Scientist: How does a small protein grip a surface crowded with carboxylates, with only scattered hydrophobic side chains between them? That is the problem at this site on a tRNA adenosine deaminase-associated protein from the Terrabacteria group.

The target is MAQTGFAVAAFRDGDLWQVEALPPAMLGDLGVLLQALRSQPPEGGPFVIAAVDDEFFLIARQDGPRISLLLSDMTASVEYPLAAQVLARLGEDPPDDDELDEVWPVGDLDLFADLDLAEDEMEQILDDMDAYPDEMLETIVERIGLGDSYARATESARAVR

The starting minibinder is SKIDYDKFKNEKEFLKFASKVVKEIPEKVRPPGMAYLRYLMKRYAEGKISYKEFFEKVKSFFEFYRKKGGKKFYSELLALANQ

A model of the two together, with the target as the first chain:
């Protein structure tokens, strides 16, 4: 059964960032999302965001020949194949009891440092145990200056509530 | 304050509480880690973990929120536990 949620790609067109919706079918497979990312204009470090069931999200960003990856909640890997694929690519083990005392976001927390969202600021956003995944994403995209573009790209997904 | 886990006198009472958490809490708050709680319930239902193991892991999960400061979620847990 298809998961609910949305995916967007962000890329530079000249001096300006653009944010465009991606087909929701891409939410099922990290490889498909990464292929979509690699097809974007490479200047400025394009990225994709995938948000699933309002329970977790991932961000993948092209950084030259490398891909930076961030998963908002590693415990989602026990139920969501997409999250498990992110952990596998990061080289992380699935969560267990010993990891419940740790921060659940995993990956490259500094992936937007060049856009003035420092690693410690990202960690603080993701560590707020009372914040919802969509609120975390809104804070992130506002801090990097893409709030309006992101809101427009995700408008139809938000209307479905 | 804290959930009084000793009030759950048997497996039936604790499982009923855990089931209510999974069904009712997401309607009010959406904390991270709900997939993990659902996973634990599935593993217990499938006989993959014992009741003792299930109870201790679920308790640890809830107490993680209390200690970490997930006040919205823990407040709802406490309210549900006191029904």
């Amino acid at each position: 059964m298809a998961q609910t949620g949305f995916a967007v790609a962000a890329f530079r067109d000249g001096d300006l960032w653009q944010v465009e919706a991606l087909p929701p079918a891409m939410l099922g497979d990290l490889g498909v999302l990464l292929q979509a990312l690699r097809s974007q204009p490479p200047e400025g470090g394009p990225f994709v965001i995938a948000a699933v069931d309002d329970e977790f999200f991932l961000i993948a960003r092209q950084d030259g020949p490398r891909i930076s990856l961030l998963l908002s909640d590693m415990t989602a890997s026990v139920e969501y194949p997409l999250a498990a694929q992110v952990l596998a690519r990061l080289g992380e083990d699935p969560p267990d009891d010993d990891e419940l005392d740790e921060v659940w976001p995993v990956g490259d927390l500094d992936l937007f440092a060049d856009l003035d969202l420092a690693e410690d600021e990202m960690e603080q956003i993701l560590d707020d145990m009372d914040a919802y995944p969509d609120e975390m994403l809104e804070t992130i995209v506002e801090r990097i200056g893409l709030g309006d573009s992101y809101a427009r790209a995700t408008e139809s997904a938000r209307a479905v509530r | 304050s804290k959930i009084d886990y000793d009030k759950f006198k048997n497996e039936k009472e604790f499982l009923k509480f855990a089931s209510k958490v999974v069904k009712e809490i997401p309607e009010k708050v959406r904390p991270p880690g709900m997939a993990y709680l659902r996973y634990l319930m599935k593993r217990y239902a499938e006989g993959k973990i014992s009741y003792k193991e299930f109870f201790e892991k679920v308790k640890s999960f809830f107490e993680f929120y209390r200690k970490k400061g997930g006040k919205k979620f823990y407040s709802e847990l406490l309210a549900l536990a006191n029904q």

Colleague: Any charge it buries needs a partner to replace lost water. All structures and binding changes here come from a model's assessment of each variant's interface, not from measurement.

Scientist: The first candidate makes the binder substitutions R38V, K57M, S60N and F64R. What do they replace?

Colleague: R38 pairs with target E55 and E79, and K57 with target D97. S60 grazes target L100, while F64 rests against target L100, D101, W104 and M129. Computed binding goes down sharply, with no reliable pose. Lost salt bridges may contribute, but the four effects are entangled.

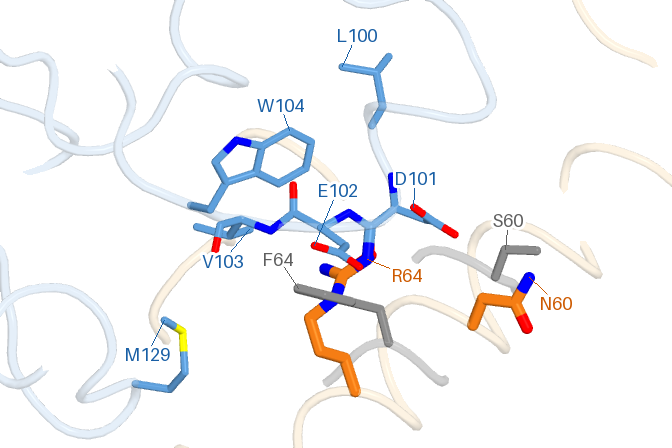
F64R and S60N near target L100 and W104, with old side chains gray, new ones orange and target residues blue. In every panel, a dashed line is a polar contact in that particular model; the description keeps to bonds found in a majority of the models.

Scientist: What about E56K, F64A, Y65H and K68R, all in helix 3?

Colleague: E56 has no steady partner, F64 covers that hydrophobic patch, Y65 touches target W104 and M129, and K68 also meets M129. This candidate ranks higher and becomes the baseline. R68 hydrogen-bonds to the target's E102 backbone and lies against V103 and M129. H65 keeps the tyrosine's partners, A64 retains only target L100, and K56 brushes target D97. Elsewhere, binder K67 pairs with target D101, while K28 loses its hydrogen bond to target Y132. Arginine's reach may help, though no substitution is isolated.

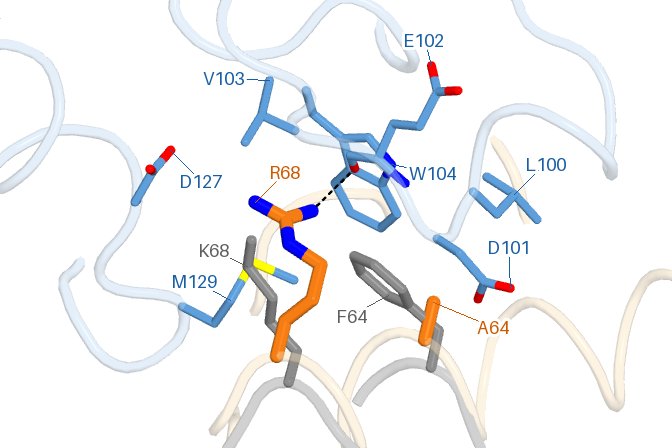
K68R and F64A beside target L100, E102, V103 and M129.

Scientist: With those carried forward, how do R30K, A35E, R38Y and K71S fare?

Colleague: R30 pairs with target D54, A35 touches target E79 and Y80, R38 holds its salt bridges, and K71's backbone bonds to target D130. The modelled interface deteriorates greatly, leaving the binder's placement uncertain. Adding an acid while removing a cation near target E79 plausibly causes repulsion.

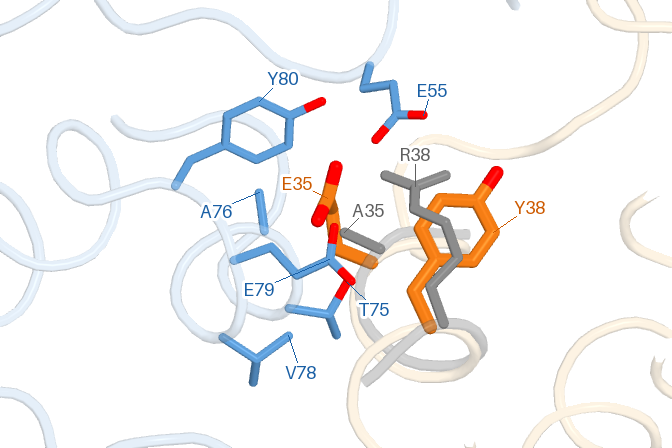
A35E and R38Y overlaid on the earlier pose, near target E55 and E79.

Scientist: And R30Y alone?

Colleague: This loop arginine lies against target Y132 while pairing with D54. The candidate ranks far lower, without a dependable pose. An aromatic ring apparently cannot replace the charge.

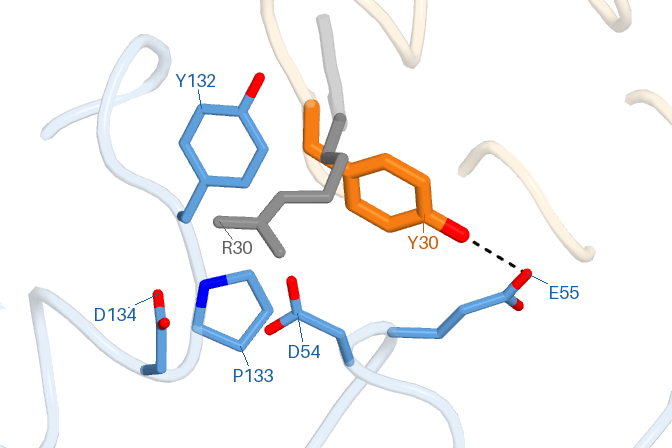
R30Y beside target D54, Y132 and D134.

Scientist: What does Y36S do in helix 2?

Colleague: Y36 leans on target V78 and L100. Computed binding goes down. Serine still touches L100 and hydrogen-bonds to its backbone and to target T75, but binder P32 and F61 leave target W104. The new bonds seem not to repay the altered packing.

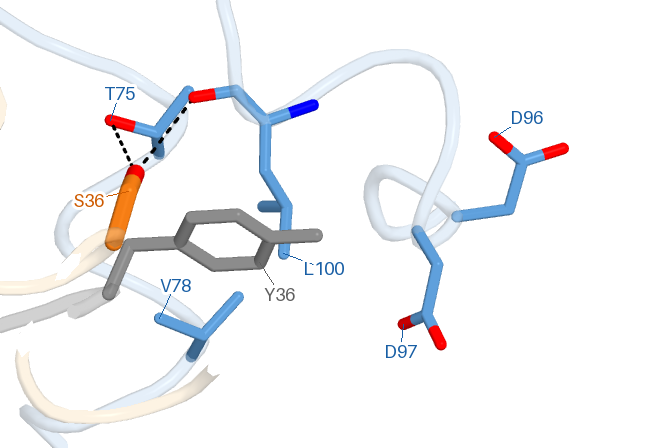
Y36S near target T75, V78 and L100.

Scientist: Suppose P32L, G33R, Y36E and R68Q come together.

Colleague: P32 touches target W104 and M129, and G33's backbone bonds to target D73. Y36 meets target V78 and L100, and R68 the target loop around E102. The set is predicted to destabilize the complex severely. No trustworthy pose emerges, so crowding at the binder loop is only a guess.

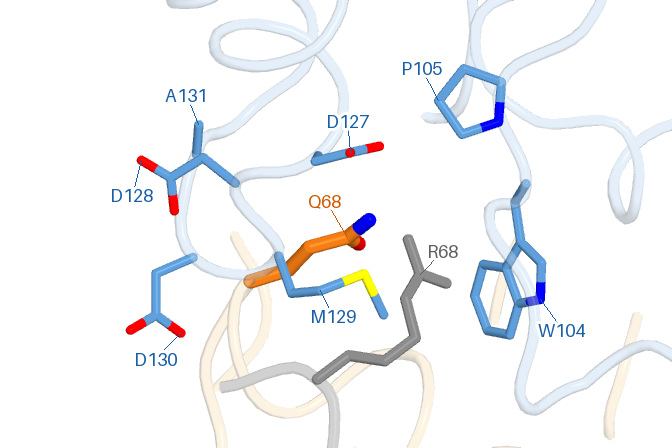
R68Q superimposed on the earlier pose, near target W104 and M129.

Scientist: Does R66K matter?

Colleague: R66, in helix 3, has no lasting target contact. The candidate ranks lower. Lysine finds no partner either, but binder K67 loses target D101, some packing disappears, and binder R43 and E53 approach target D97, one attracted and one repelled. Direct contacts do not explain this result.

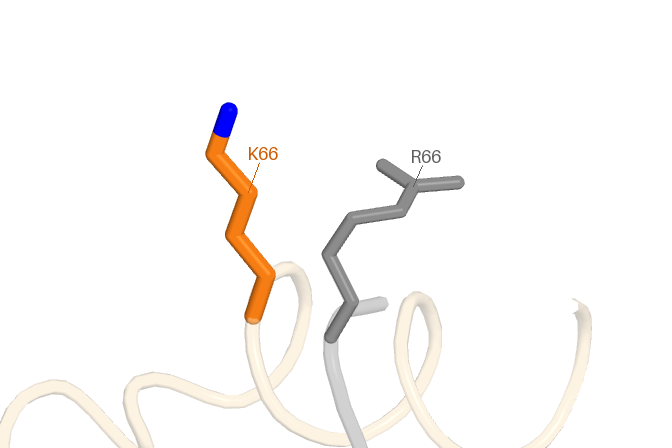
R66K, with no target residue close enough to draw.

Scientist: And G70A?

Colleague: This loop glycine skims target M129 and D130. Computed binding is essentially unchanged, and the baseline keeps glycine. Alanine skims the same residues, suggesting room for a methyl group but no reward.

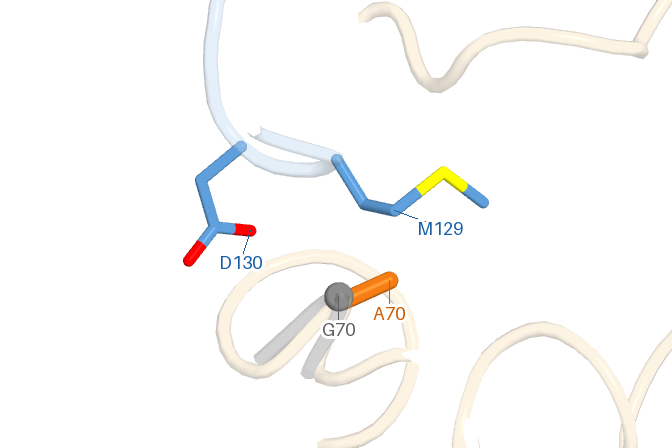
G70A beside target M129 and D130.

Scientist: What follows from R30V, G33H, R38H and K67H?

Colleague: All four originals engage target acids: D54, D73, the E55 and E79 pair, and D101, respectively. Computed binding drops steeply, and the pose is unresolved. Valine and mostly neutral histidine probably cannot sustain the salt bridges.

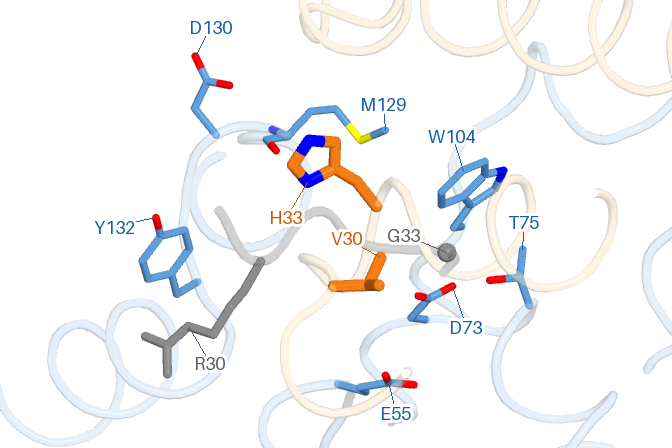
R30V and G33H laid onto the earlier pose, near target D73 and Y132.

Scientist: How about G33Y by itself?

Colleague: Glycine brings the binder's backbone up to target D73. The modelled interface deteriorates badly, with no credible placement. That close approach likely leaves no space for a ring.

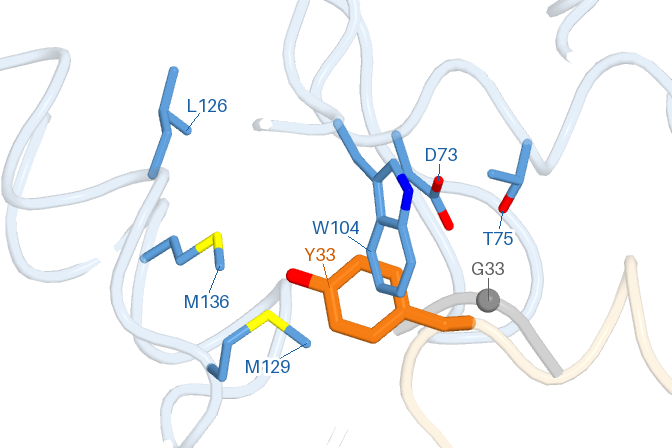
G33Y near target D73, T75 and W104.

Scientist: What happens with F61D?

Colleague: F61, in helix 3, sits against target W104. This candidate ranks far lower and has no convincing pose. Aspartate presumably suits neither the tryptophan nor the surrounding acids.

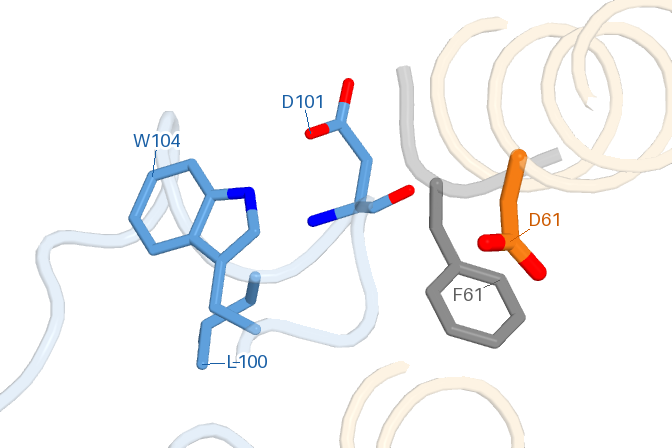
F61D near target L100, D101 and W104.

Scientist: And K56E, S60N, F61A and K71E together?

Colleague: K56 and S60 lightly touch target D97 and L100, F61 meets target W104, and K71 bonds to target D130. Computed binding goes far down. E56 and N60 have no steady partners, while A61 and E71 merely graze target D101 and D130. Binder V29 and R30 gain backbone bonds to target Y132, but lost packing and added negative charge may outweigh them.

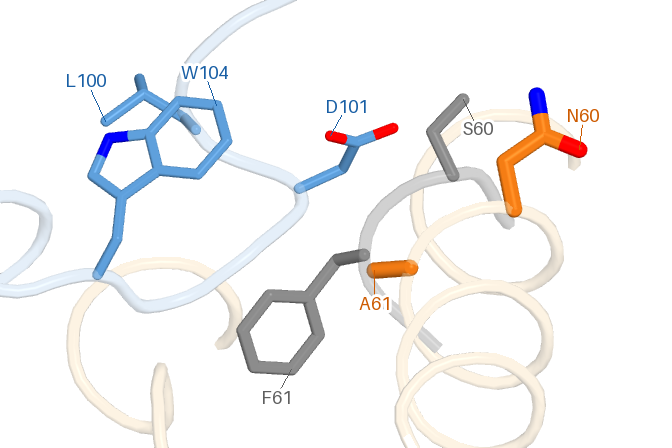
F61A and S60N beside target L100, D101 and W104.

Scientist: What does R38L show?

Colleague: R38 reaches from helix 2 to target E55 and E79. Leucine is predicted to destabilize the complex greatly, and the pose becomes unreliable. As a lone substitution, it suggests that these acids need a cationic partner.

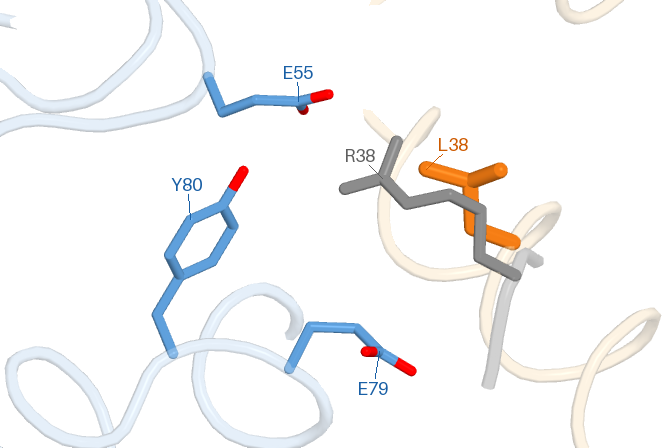
R38L near target E55, E79 and Y80.

Scientist: Consider P32D, R38K, K71I and F73Y.

Colleague: P32 nestles against target W104 and M129, and R38 bridges the acid pair. K71 bonds to target D130, which F73 brushes. The candidate ranks much lower, with no settled pose. Aspartate in a hydrophobic spot and lysine's shorter reach are both possible causes.

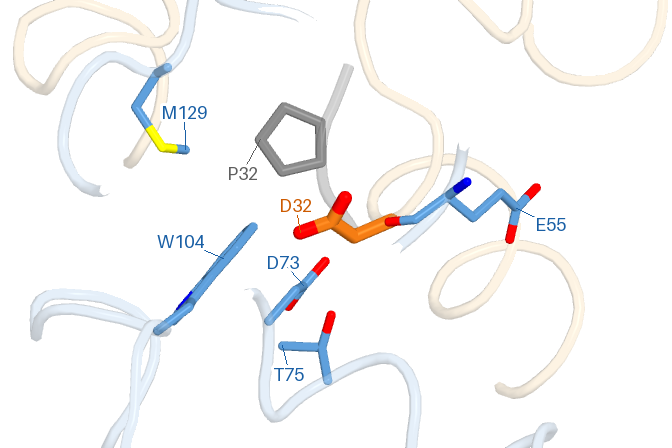
P32D placed on the earlier pose, near target D73, W104 and M129.

Scientist: What of R30E, Y36F, Y39L and R68V?

Colleague: R30 pairs with target D54, both tyrosines touch target V78, and R68 bonds to the target's E102 backbone. The modelled interface deteriorates sharply, and new contacts cannot be assigned. Charge reversal beside D54 is a reasonable suspect, though not isolated.

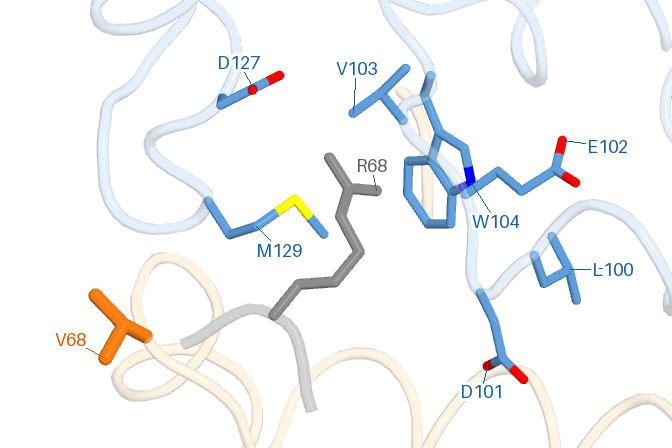
R68V overlaid on the earlier pose, near target E102, V103 and M129.

Scientist: How does K72R fare in helix 4?

Colleague: K72 lies against target D130 and bonds to it through the backbone. Computed binding goes up, making this the baseline. R72 keeps D130 and adds a bond to its backbone, packing and a hydrogen bond with target Y132, and a salt bridge to target E135. The broad guanidinium group probably helps by serving several partners. Elsewhere, binder V29, P32 and Y36 gain contacts with target Y132, V103 and L100, while P32 and F61 leave target W104 and Y36 leaves target V78.

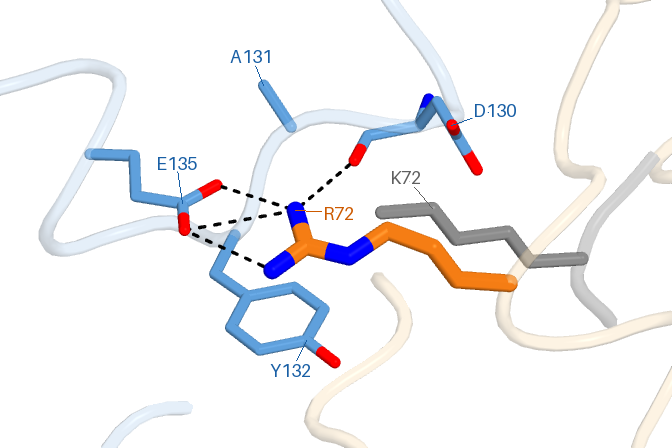
K72R beside target D130, Y132 and E135.

Scientist: From there, what about Y36R?

Colleague: Y36 now touches target T75 and L100, bonding to the latter's backbone. The candidate ranks far lower. R36 keeps L100 packing and pairs with target D101, but binder R68 loses its current links to target E102 and the V103 backbone. A new salt bridge can apparently cost more than it brings.

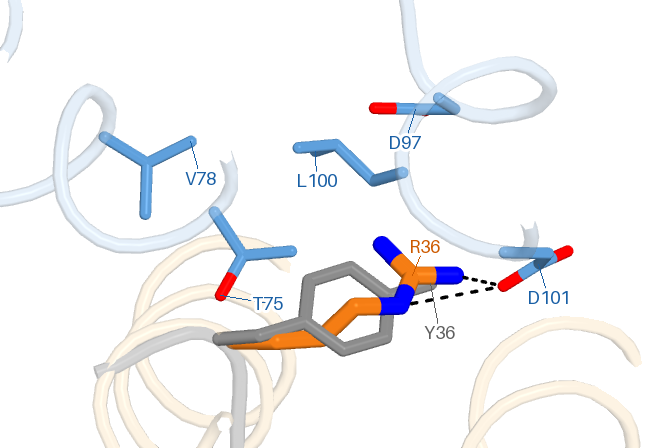
Y36R near target T75, L100 and D101.

Scientist: And R72Y?

Colleague: R72 ties together target D130, Y132 and E135. Tyrosine is predicted to destabilize the complex substantially. It holds only D130, and although binder P32 and F61 regain target W104, that seems poor compensation for the arginine's network.

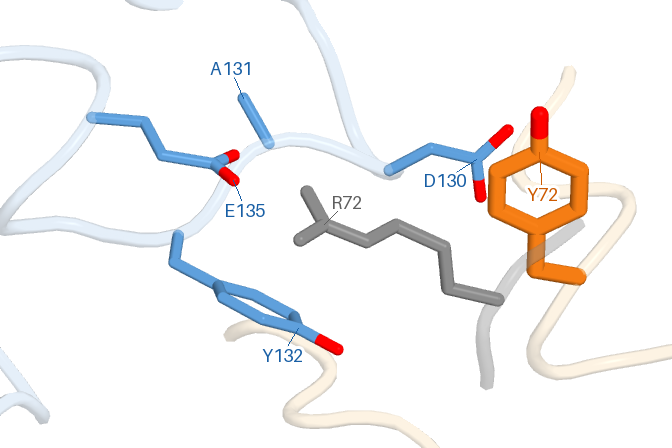
R72Y beside target D130, Y132 and E135.

Scientist: Which design comes out best?

Colleague: The one carrying E56K, F64A, Y65H, K68R and K72R ranks far higher than the start, with a confidently predicted interface.

Its sequence is SKIDYDKFKNEKEFLKFASKVVKEIPEKVRPPGMAYLRYLMKRYAEGKISYKEFFKKVKSFFEAHRKRGGKRFYSELLALANQ

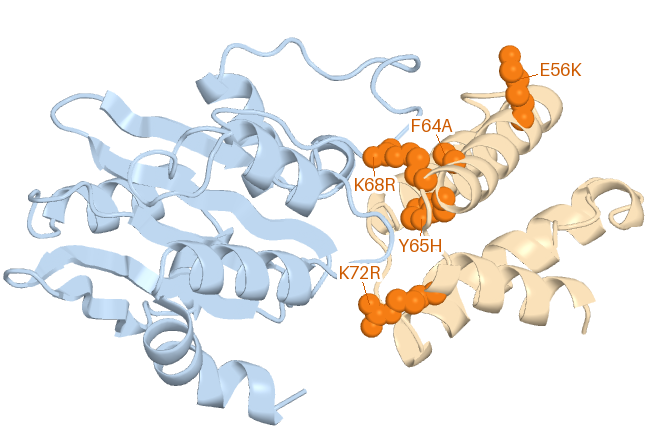
The final complex, with the target pale blue, the binder pale orange and side chains changed from the start as orange spheres.

Scientist: So what does this target want from a binder?

Colleague: The predictions favor well-placed arginines: R30 by target D54, Y132 and D134, R38 between target E55 and E79, and R72 by target Y132 and E135. R68 near target E102 also fits, though its evidence comes from combined substitutions.

Between these charges, they favor a tiny G33 against target D73, tyrosine at binder position 36 against target L100, and, less certainly, nonpolar P32 against target M129. They also favor keeping binder F61 and R66, although neither has a steady target contact in the best design.

They disfavor bulk at binder position 33, acid at 61, and uncharged replacements for the anchoring arginines. Even on this acidic surface, extra positive charge is not automatically a predicted gain, as Y36R shows.